The target is the ferredoxin subunit of a dioxygenase from Pseudomonadota: MGFVAIAAADELAVDEMKAFELDGRRLLLVRAEDGFYVVDEMCTHEDYSLALGCIKGRRIKCSLHGSYFDLATGEPDEEPADEPICSYRVKVEDGQVWVDPEQTRPESRCRR

The starting design is a 94-residue minibinder: GGKRIRVKLVMKVEDKKRRHEYMKGLHNMLLNYKAPDMRPMSLDFEEEKDGTAYAEIMFKDVKPEVTEEDVRRRIENKLKELGLPFKVLEVKRQ

Predicted complex (target, then binder):
């Protein structure tokens, strides 16, 4: 499908995040040190939002069970999480962050 | 004076299912938290084998007039309102 603008590129500081909804999907915009990521908001282990998770480098921690998810691949780093979250294609153009919610990143290991 | 305030909390609930429901309750409280003078930044939990759960909340963009005692009172009131059995251990401006 197409890219949709979701935020101004200067709207978030590094290590900040913003939950949003697009086409009925709950998503999470994250600004890490190396750029922007958009991932599923909900942790795959349980119906639990990552929106207050701690960011460390290119990873976000689920506060409920302590697993970290890689923001590019979506893979958890240890139990109890066992399935990746989806990470979507993102670009920065014209001062805005764009996401294509129908395309995962090449690195994303989730199954759509 | 920094612009961040850390809140440490604790509860002890031996039943894991109930303990996790309370942890989700605290998380939901923060997701819905609205105030003109501070914003939730993060929530982190640490569980012990005996059913003790520690929680750490970080608030950001905390305005200078907000005091540690004010934050303690706000959080204690919300915990009581929602029936969450956490006790506030510490509130400290970063």
């Amino acid at each position: 499908m197409g890219f949709v603008a979701i935020a101004a590129a200067d709207e978030l500081a590094v290590d900040e995040m913003k939950a949003f909804e697009l086409d009925g999907r709950r998503l999470l915009l994250v600004r890490a040190e190396d750029g922007f990521y958009v991932v599923d908001e909900m942790c795959t282990h349980e119906d639990y939002s990552l929106a207050l998770g701690c960011i460390k480098g290119r990873r976000i921690k689920c506060s409920l069970h302590g697993s970290y998810f890689d923001l590019a691949t979506g893979e958890p780093d240890e139990e109890p999480a066992d399935e990746p979250i989806c990470s979507y294609r993102v670009k920065v153009e014209d001062g805005q962050v764009w996401v294509d919610p129908e395309q995962t990143r090449p690195e994303s290991r989730c199954r759509r | 004076g920094g612009k961040r305030i850390r809140v440490k909390l604790v509860m002890k609930v031996e039943d894991k299912k109930r303990r996790h429901e309370y942890m989700k309750g605290l998380h939901n409280m923060l997701l819905n938290y609205k105030a003109p003078d501070m914003r939730p930044m993060s929530l982190d939990f640490e569980e012990e084998k005996d059913g003790t759960a520690y929680a750490e909340i970080m608030f950001k963009d905390v305005k200078p007039e907000v005091t540690e005692e004010d934050v303690r009172r706000r959080i204690e009131n919300k915990l009581k309102e929602l029936g969450l059995p956490f006790k506030v251990l510490e509130v400290k401006r970063q």

The site combines two exposed loop leucines of the target, Leu52 and Leu64, with Tyr48, Ser49, Cys54, Ser63 and the charged Glu16, Glu46 and Lys61. The binder's first helix lies across the leucines and Tyr48. Its second strand makes a backbone hydrogen bond with Leu52 and reaches Cys54, Lys61 and Ser63. Nothing here has been measured: the structures and all effects on binding are computed predictions.

## Mutant 1: R6K+L31M+M38I

R6K+L31M+M38I is a better predicted binder and becomes the parent sequence. On the binder's helix, Leu31 touches only target Leu52, whereas Met31 also reaches Ala51. Binder positions 6 and 38 make no lasting target contact before or after, so methionine is the likeliest contributor, though it is not tested alone.

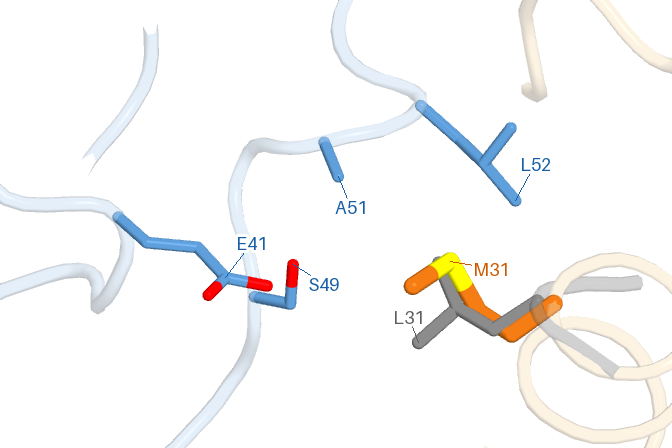
L31M, with the old side chain gray, the new one orange, and target Glu41, Ser49, Ala51 and Leu52 blue. Only one of the repeated predictions is pictured each time, with dashes for its possible hydrogen bonds; a bond that most other predictions lack is treated as absent in the text.

## Mutant 2: F45Y

F45Y scores level with the parent sequence and is not kept. Phe45, on the binder's second strand, rests against target Ser63, while tyrosine only grazes Lys61, Ser63 and Leu64. A salt bridge appears between binder Arg4 and target Glu16, without net benefit.

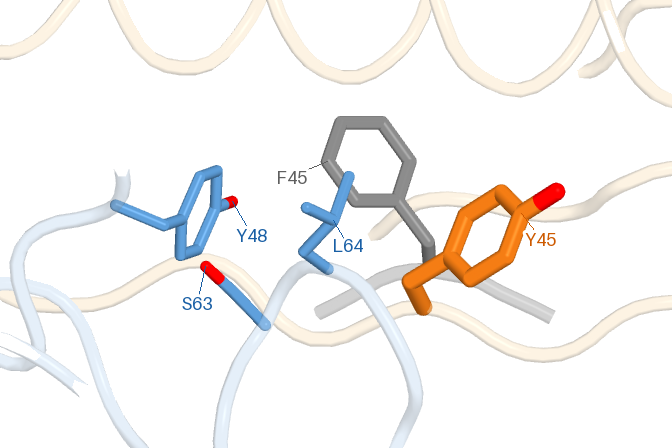
F45Y beside target Tyr48, Ser63 and Leu64.

## Mutant 3: M41K

M41K is predicted to be harmless, but is not adopted. The methionine on the second strand only brushes the target, and lysine hydrogen-bonds to the backbone of target Asp15. That bond may do little more than replace one to water.

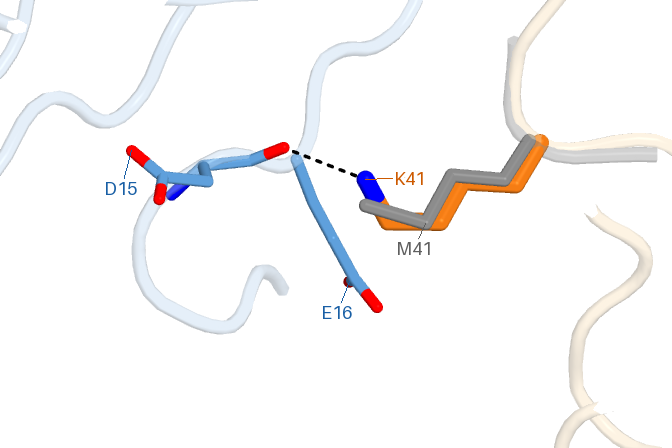
M41K near target Asp15 and Glu16.

## Mutant 4: F45W

F45W leaves the prediction about the same, and the parent sequence stays. Tryptophan adds hydrogen bonds with target Lys61 and Ser63 and lies against Leu64 and His65, but binder Met23 loses its contact with Leu64. The gains and the loss may cancel.

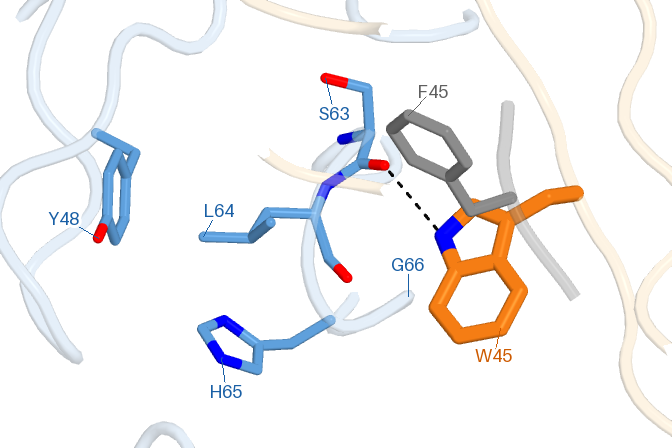
F45W among target Tyr48, Ser63, Leu64 and His65.

## Mutant 5: M31W

M31W is a predicted loss and is dropped. Tryptophan keeps the contact with target Ala51 but gives up Leu52, suggesting that a rigid ring cannot follow this surface as flexible methionine does.

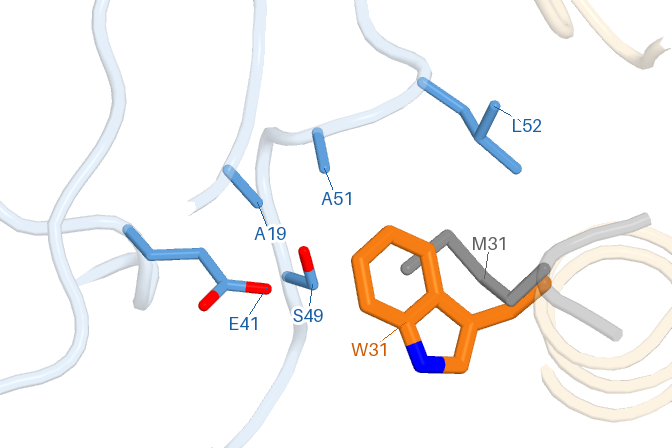
M31W with target Ser49, Ala51 and Leu52.

## Mutant 6: D44P

D44P scores below the parent sequence. Asp44, on the binder's second strand, lies against target Cys54 and Lys61 and forms a salt bridge with the lysine. Proline retains only Cys54. The missing charge pair is a plausible cause, and proline also tends to suit strands poorly.

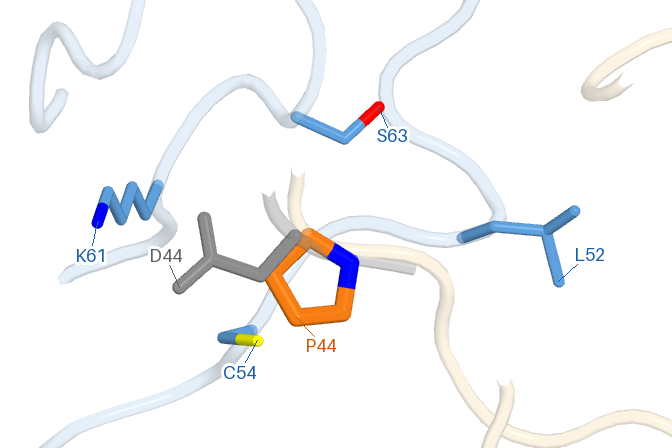
D44P beside target Leu52, Cys54, Lys61 and Ser63.

## Mutant 7: M23V+D44W+F45L

M23V+D44W+F45L is a poorer predicted binder. Binder Val23 still meets target Leu64, and binder Leu45 only skims the surface. Tryptophan at 44 covers target Cys54 and Lys61 but cannot form the salt bridge. That is again a suspect, although the three effects cannot be separated.

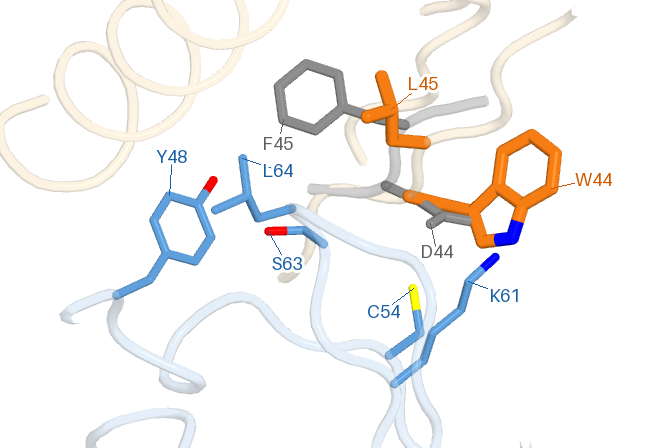
D44W and F45L with target Cys54, Lys61, Ser63 and Leu64.

## Mutant 8: K24Y

K24Y is neutral in the prediction and is not carried forward. Lys24 on the binder's helix pairs with target Glu46 and leans on Tyr48 and Leu64, while tyrosine keeps only Tyr48. This particular salt bridge therefore seems dispensable.

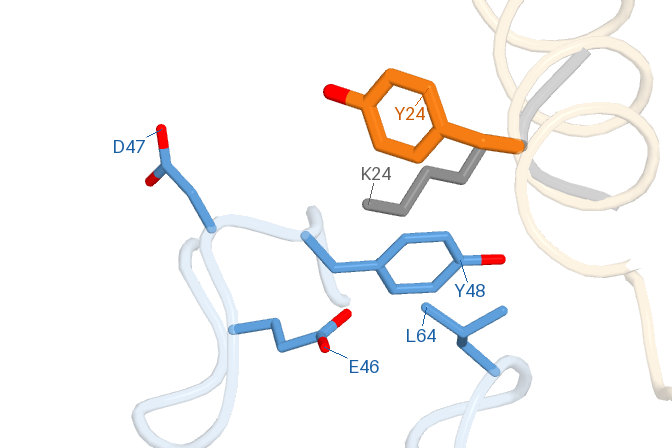
K24Y near target Glu46, Tyr48 and Leu64.

## Mutant 9: L30W

L30W brings a large predicted loss. Leu30 on the binder's helix sits against target Leu52, and with tryptophan there the binder can no longer be placed reliably. There are no new contacts to interpret, but the ring is probably too large for the space.

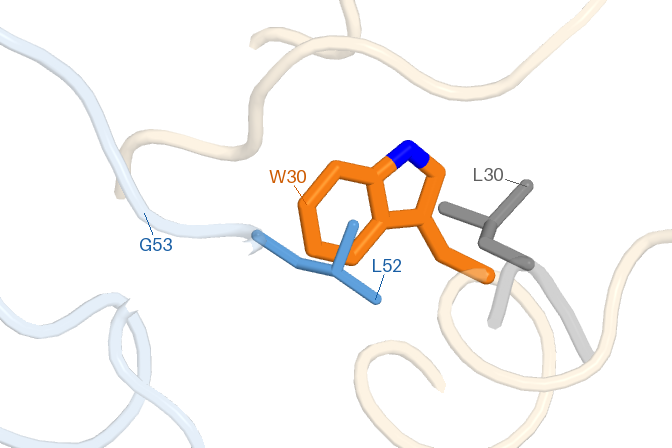
L30W beside target Leu52 and Gly53.

## Mutant 10: L43D

L43D is predicted to be harmful. The backbone hydrogen bond from this strand position to target Leu52 survives, and aspartate even adds packing with Leu52 and a hydrogen bond to Ser63. The contacts do not explain the loss; partly burying a charge beside a leucine might.

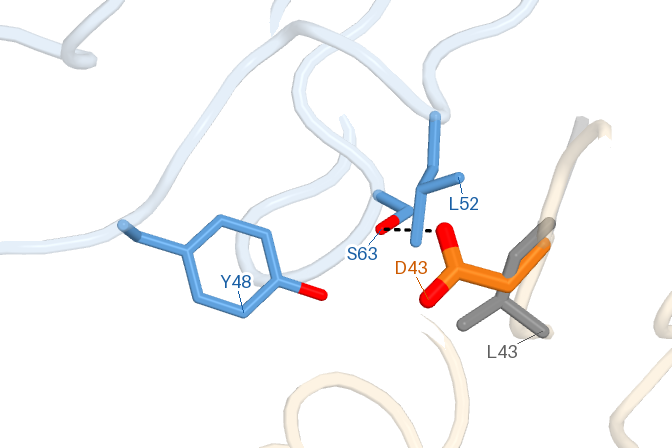
L43D with target Tyr48, Leu52 and Ser63.

## Mutant 11: S42Y+D44Y+F45W

S42Y+D44Y+F45W scores about the same as the parent sequence, which is retained. The three rings on the binder's strand spread over target Cys54, Lys56, Lys61 and Ser63 through His65. However, the salt bridges from binder positions 44 and 24 disappear, as do helix contacts from Met23 to target Leu64 and from His27 to target Tyr48. The strand seems to gain at the helix's expense.

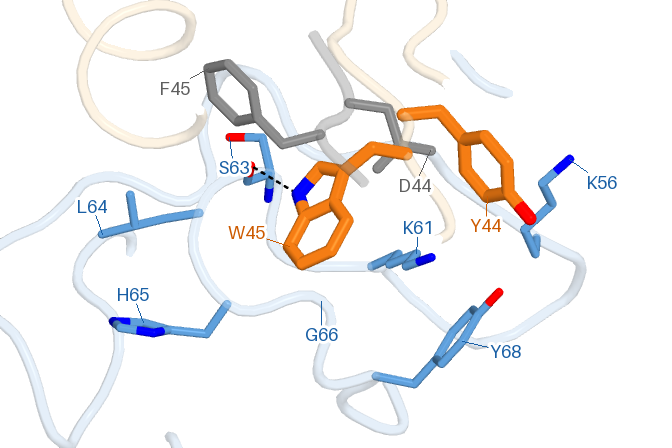
F45W and D44Y among target Lys56, Lys61, Ser63, Leu64 and His65.

## Mutant 12: K24E+L30H+F45L

K24E+L30H+F45L is a far poorer predicted binder. No dependable bound arrangement emerges. Judging from the old contacts, binder Glu24 would face the like charge of target Glu46, and binder His30 would put a polar ring against target Leu52. No single mutation can be blamed.

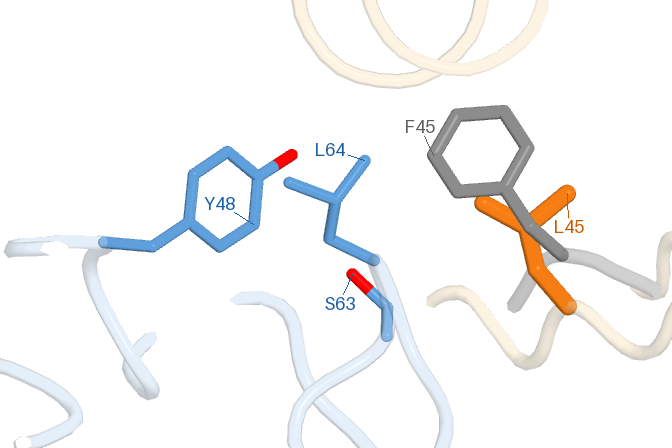
F45L near target Tyr48, Ser63 and Leu64.

## Mutant 13: D44Y

D44Y alone scores below the parent sequence. Tyrosine still touches target Lys61 but loses both the salt bridge and Cys54, and new contacts elsewhere do not make up for it. Its companion mutations in mutant 11 presumably offset this cost.

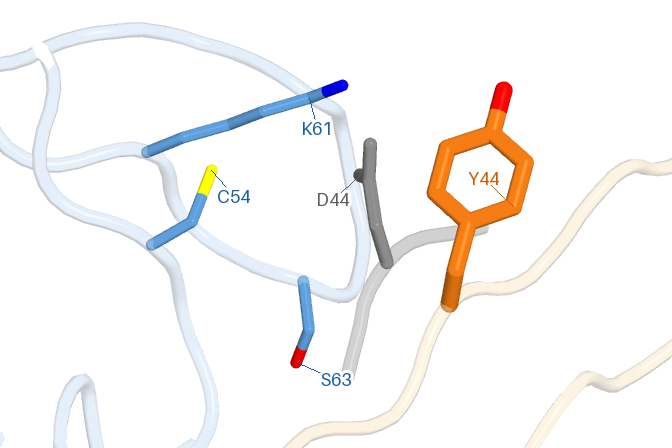
D44Y beside target Cys54, Lys61 and Ser63.

## Mutant 14: M23K

M23K is a predicted gain and joins the parent sequence. Like methionine, lysine at this helix position lies against target Leu64, but it also hydrogen-bonds to that residue's backbone. Binder Leu43 meanwhile settles against target Ser63. A long aliphatic stem ending in a donor seems well suited to a loop offering both a leucine and a free carbonyl.

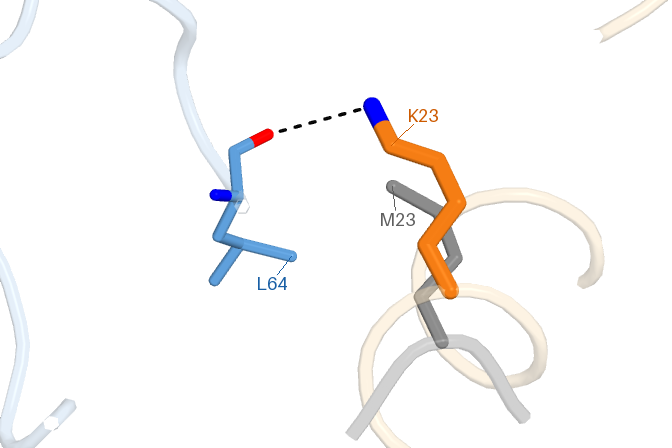
M23K next to target Leu64.

## Mutant 15: R4D+H27M+D44A

R4D+H27M+D44A scores far below the new parent sequence. In that parent, binder Arg4 pairs with target Glu16, and binder Asp44 and Glu46 both pair with target Lys61. All these salt bridges vanish. On the helix, replacing His27 also removes a contact with target Leu52 and a hydrogen bond to the Ser49 backbone. Any of the three mutations could contribute.

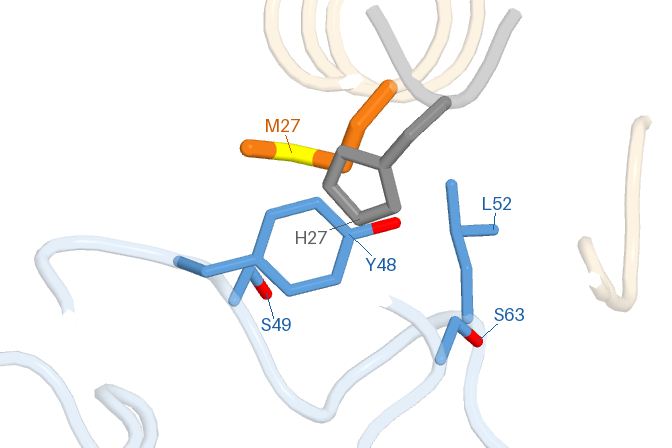
H27M with target Tyr48, Ser49, Leu52 and Ser63.

## Mutant 16: D44F

D44F is predicted to be very harmful. Phenylalanine touches target Lys61 but leaves Cys54, and that lysine loses its salt bridges to both binder Asp44 and binder Glu46. As with tyrosine, an aromatic ring appears to be a poor substitute for the negative charge.

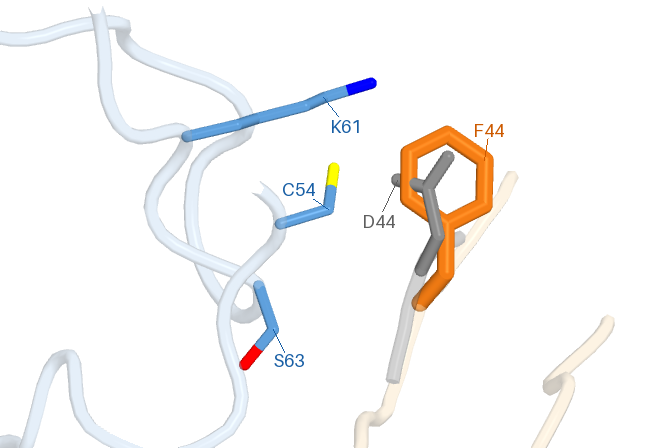
D44F near target Cys54, Lys61 and Ser63.

## Mutant 17: H27F

H27F scores above the parent sequence and is carried forward. Phenylalanine keeps histidine's contacts with target Tyr48, Ser49 and Leu52 and extends to Ser63 and Leu64, while the backbone of binder Leu43 gains a hydrogen bond to target Ser63. The bond to Ser49 goes, along with the salt bridge of binder Lys24 and the packing of binder His20 and Phe45. A nonpolar ring spanning both target leucines probably outweighs those losses.

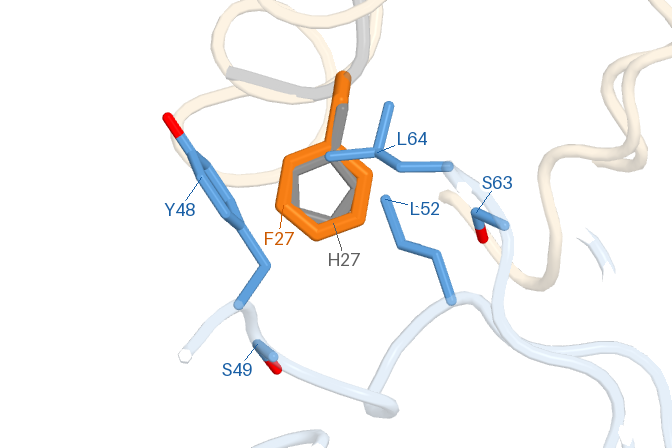
H27F among target Tyr48, Ser49, Leu52, Ser63 and Leu64.

## Mutant 18: R4D

R4D by itself is a predicted loss, so arginine stays. Arg4, on the binder's first strand, forms a salt bridge with target Glu16, whereas aspartate finds no stable partner. The reversal removes an attraction and may add repulsion.

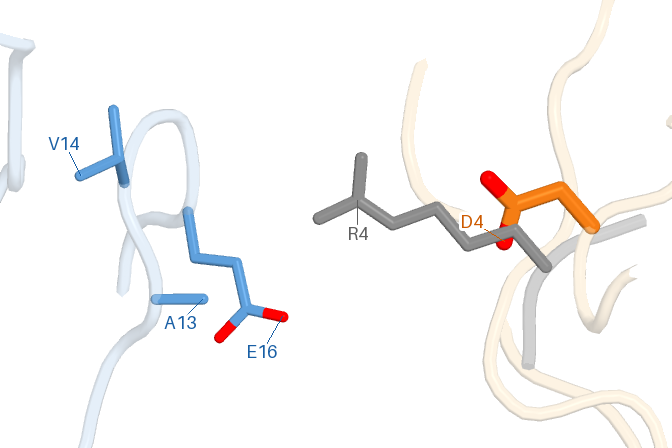
R4D near target Ala13, Val14 and Glu16.

## The resulting design

The best design, mutant 17, carries R6K+M23K+H27F+L31M+M38I and is a far better predicted binder than the start, with a confidently modelled interface. Its sequence is: GGKRIKVKLVMKVEDKKRRHEYKKGLFNMLMNYKAPDIRPMSLDFEEEKDGTAYAEIMFKDVKPEVTEEDVRRRIENKLKELGLPFKVLEVKRQ

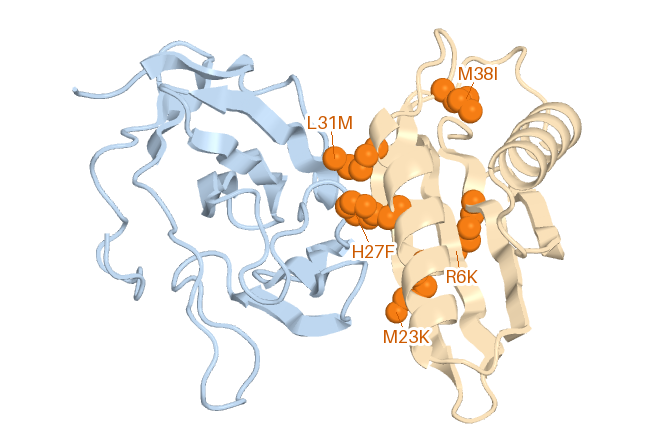
The final complex, with the target pale blue, the binder pale orange, and the side chains changed from the start as orange spheres.

## What this target wants

On the binder's helix, the predictions favor a hydrophobic face fitted around target Leu52: phenylalanine at 27, reaching across to Leu64, leucine at 30 and flexible methionine at 31. Lysine at 23 adds a bond to the backbone of target Leu64. On the strands, they favor leucine at 43, whose backbone bonds to target Leu52 and Ser63, and complementary charges, with binder Asp44 facing target Lys61 and binder Arg4 facing target Glu16. Binder Lys60 also pairs with Glu16, but is never varied.

Binder positions 24, 41 and 45 tolerate the single mutations tried, without profiting from them. The predictions argue against tryptophan at 30 or 31, an acid at 4 or 43, and trading the aspartate at 44 for proline or an aromatic ring.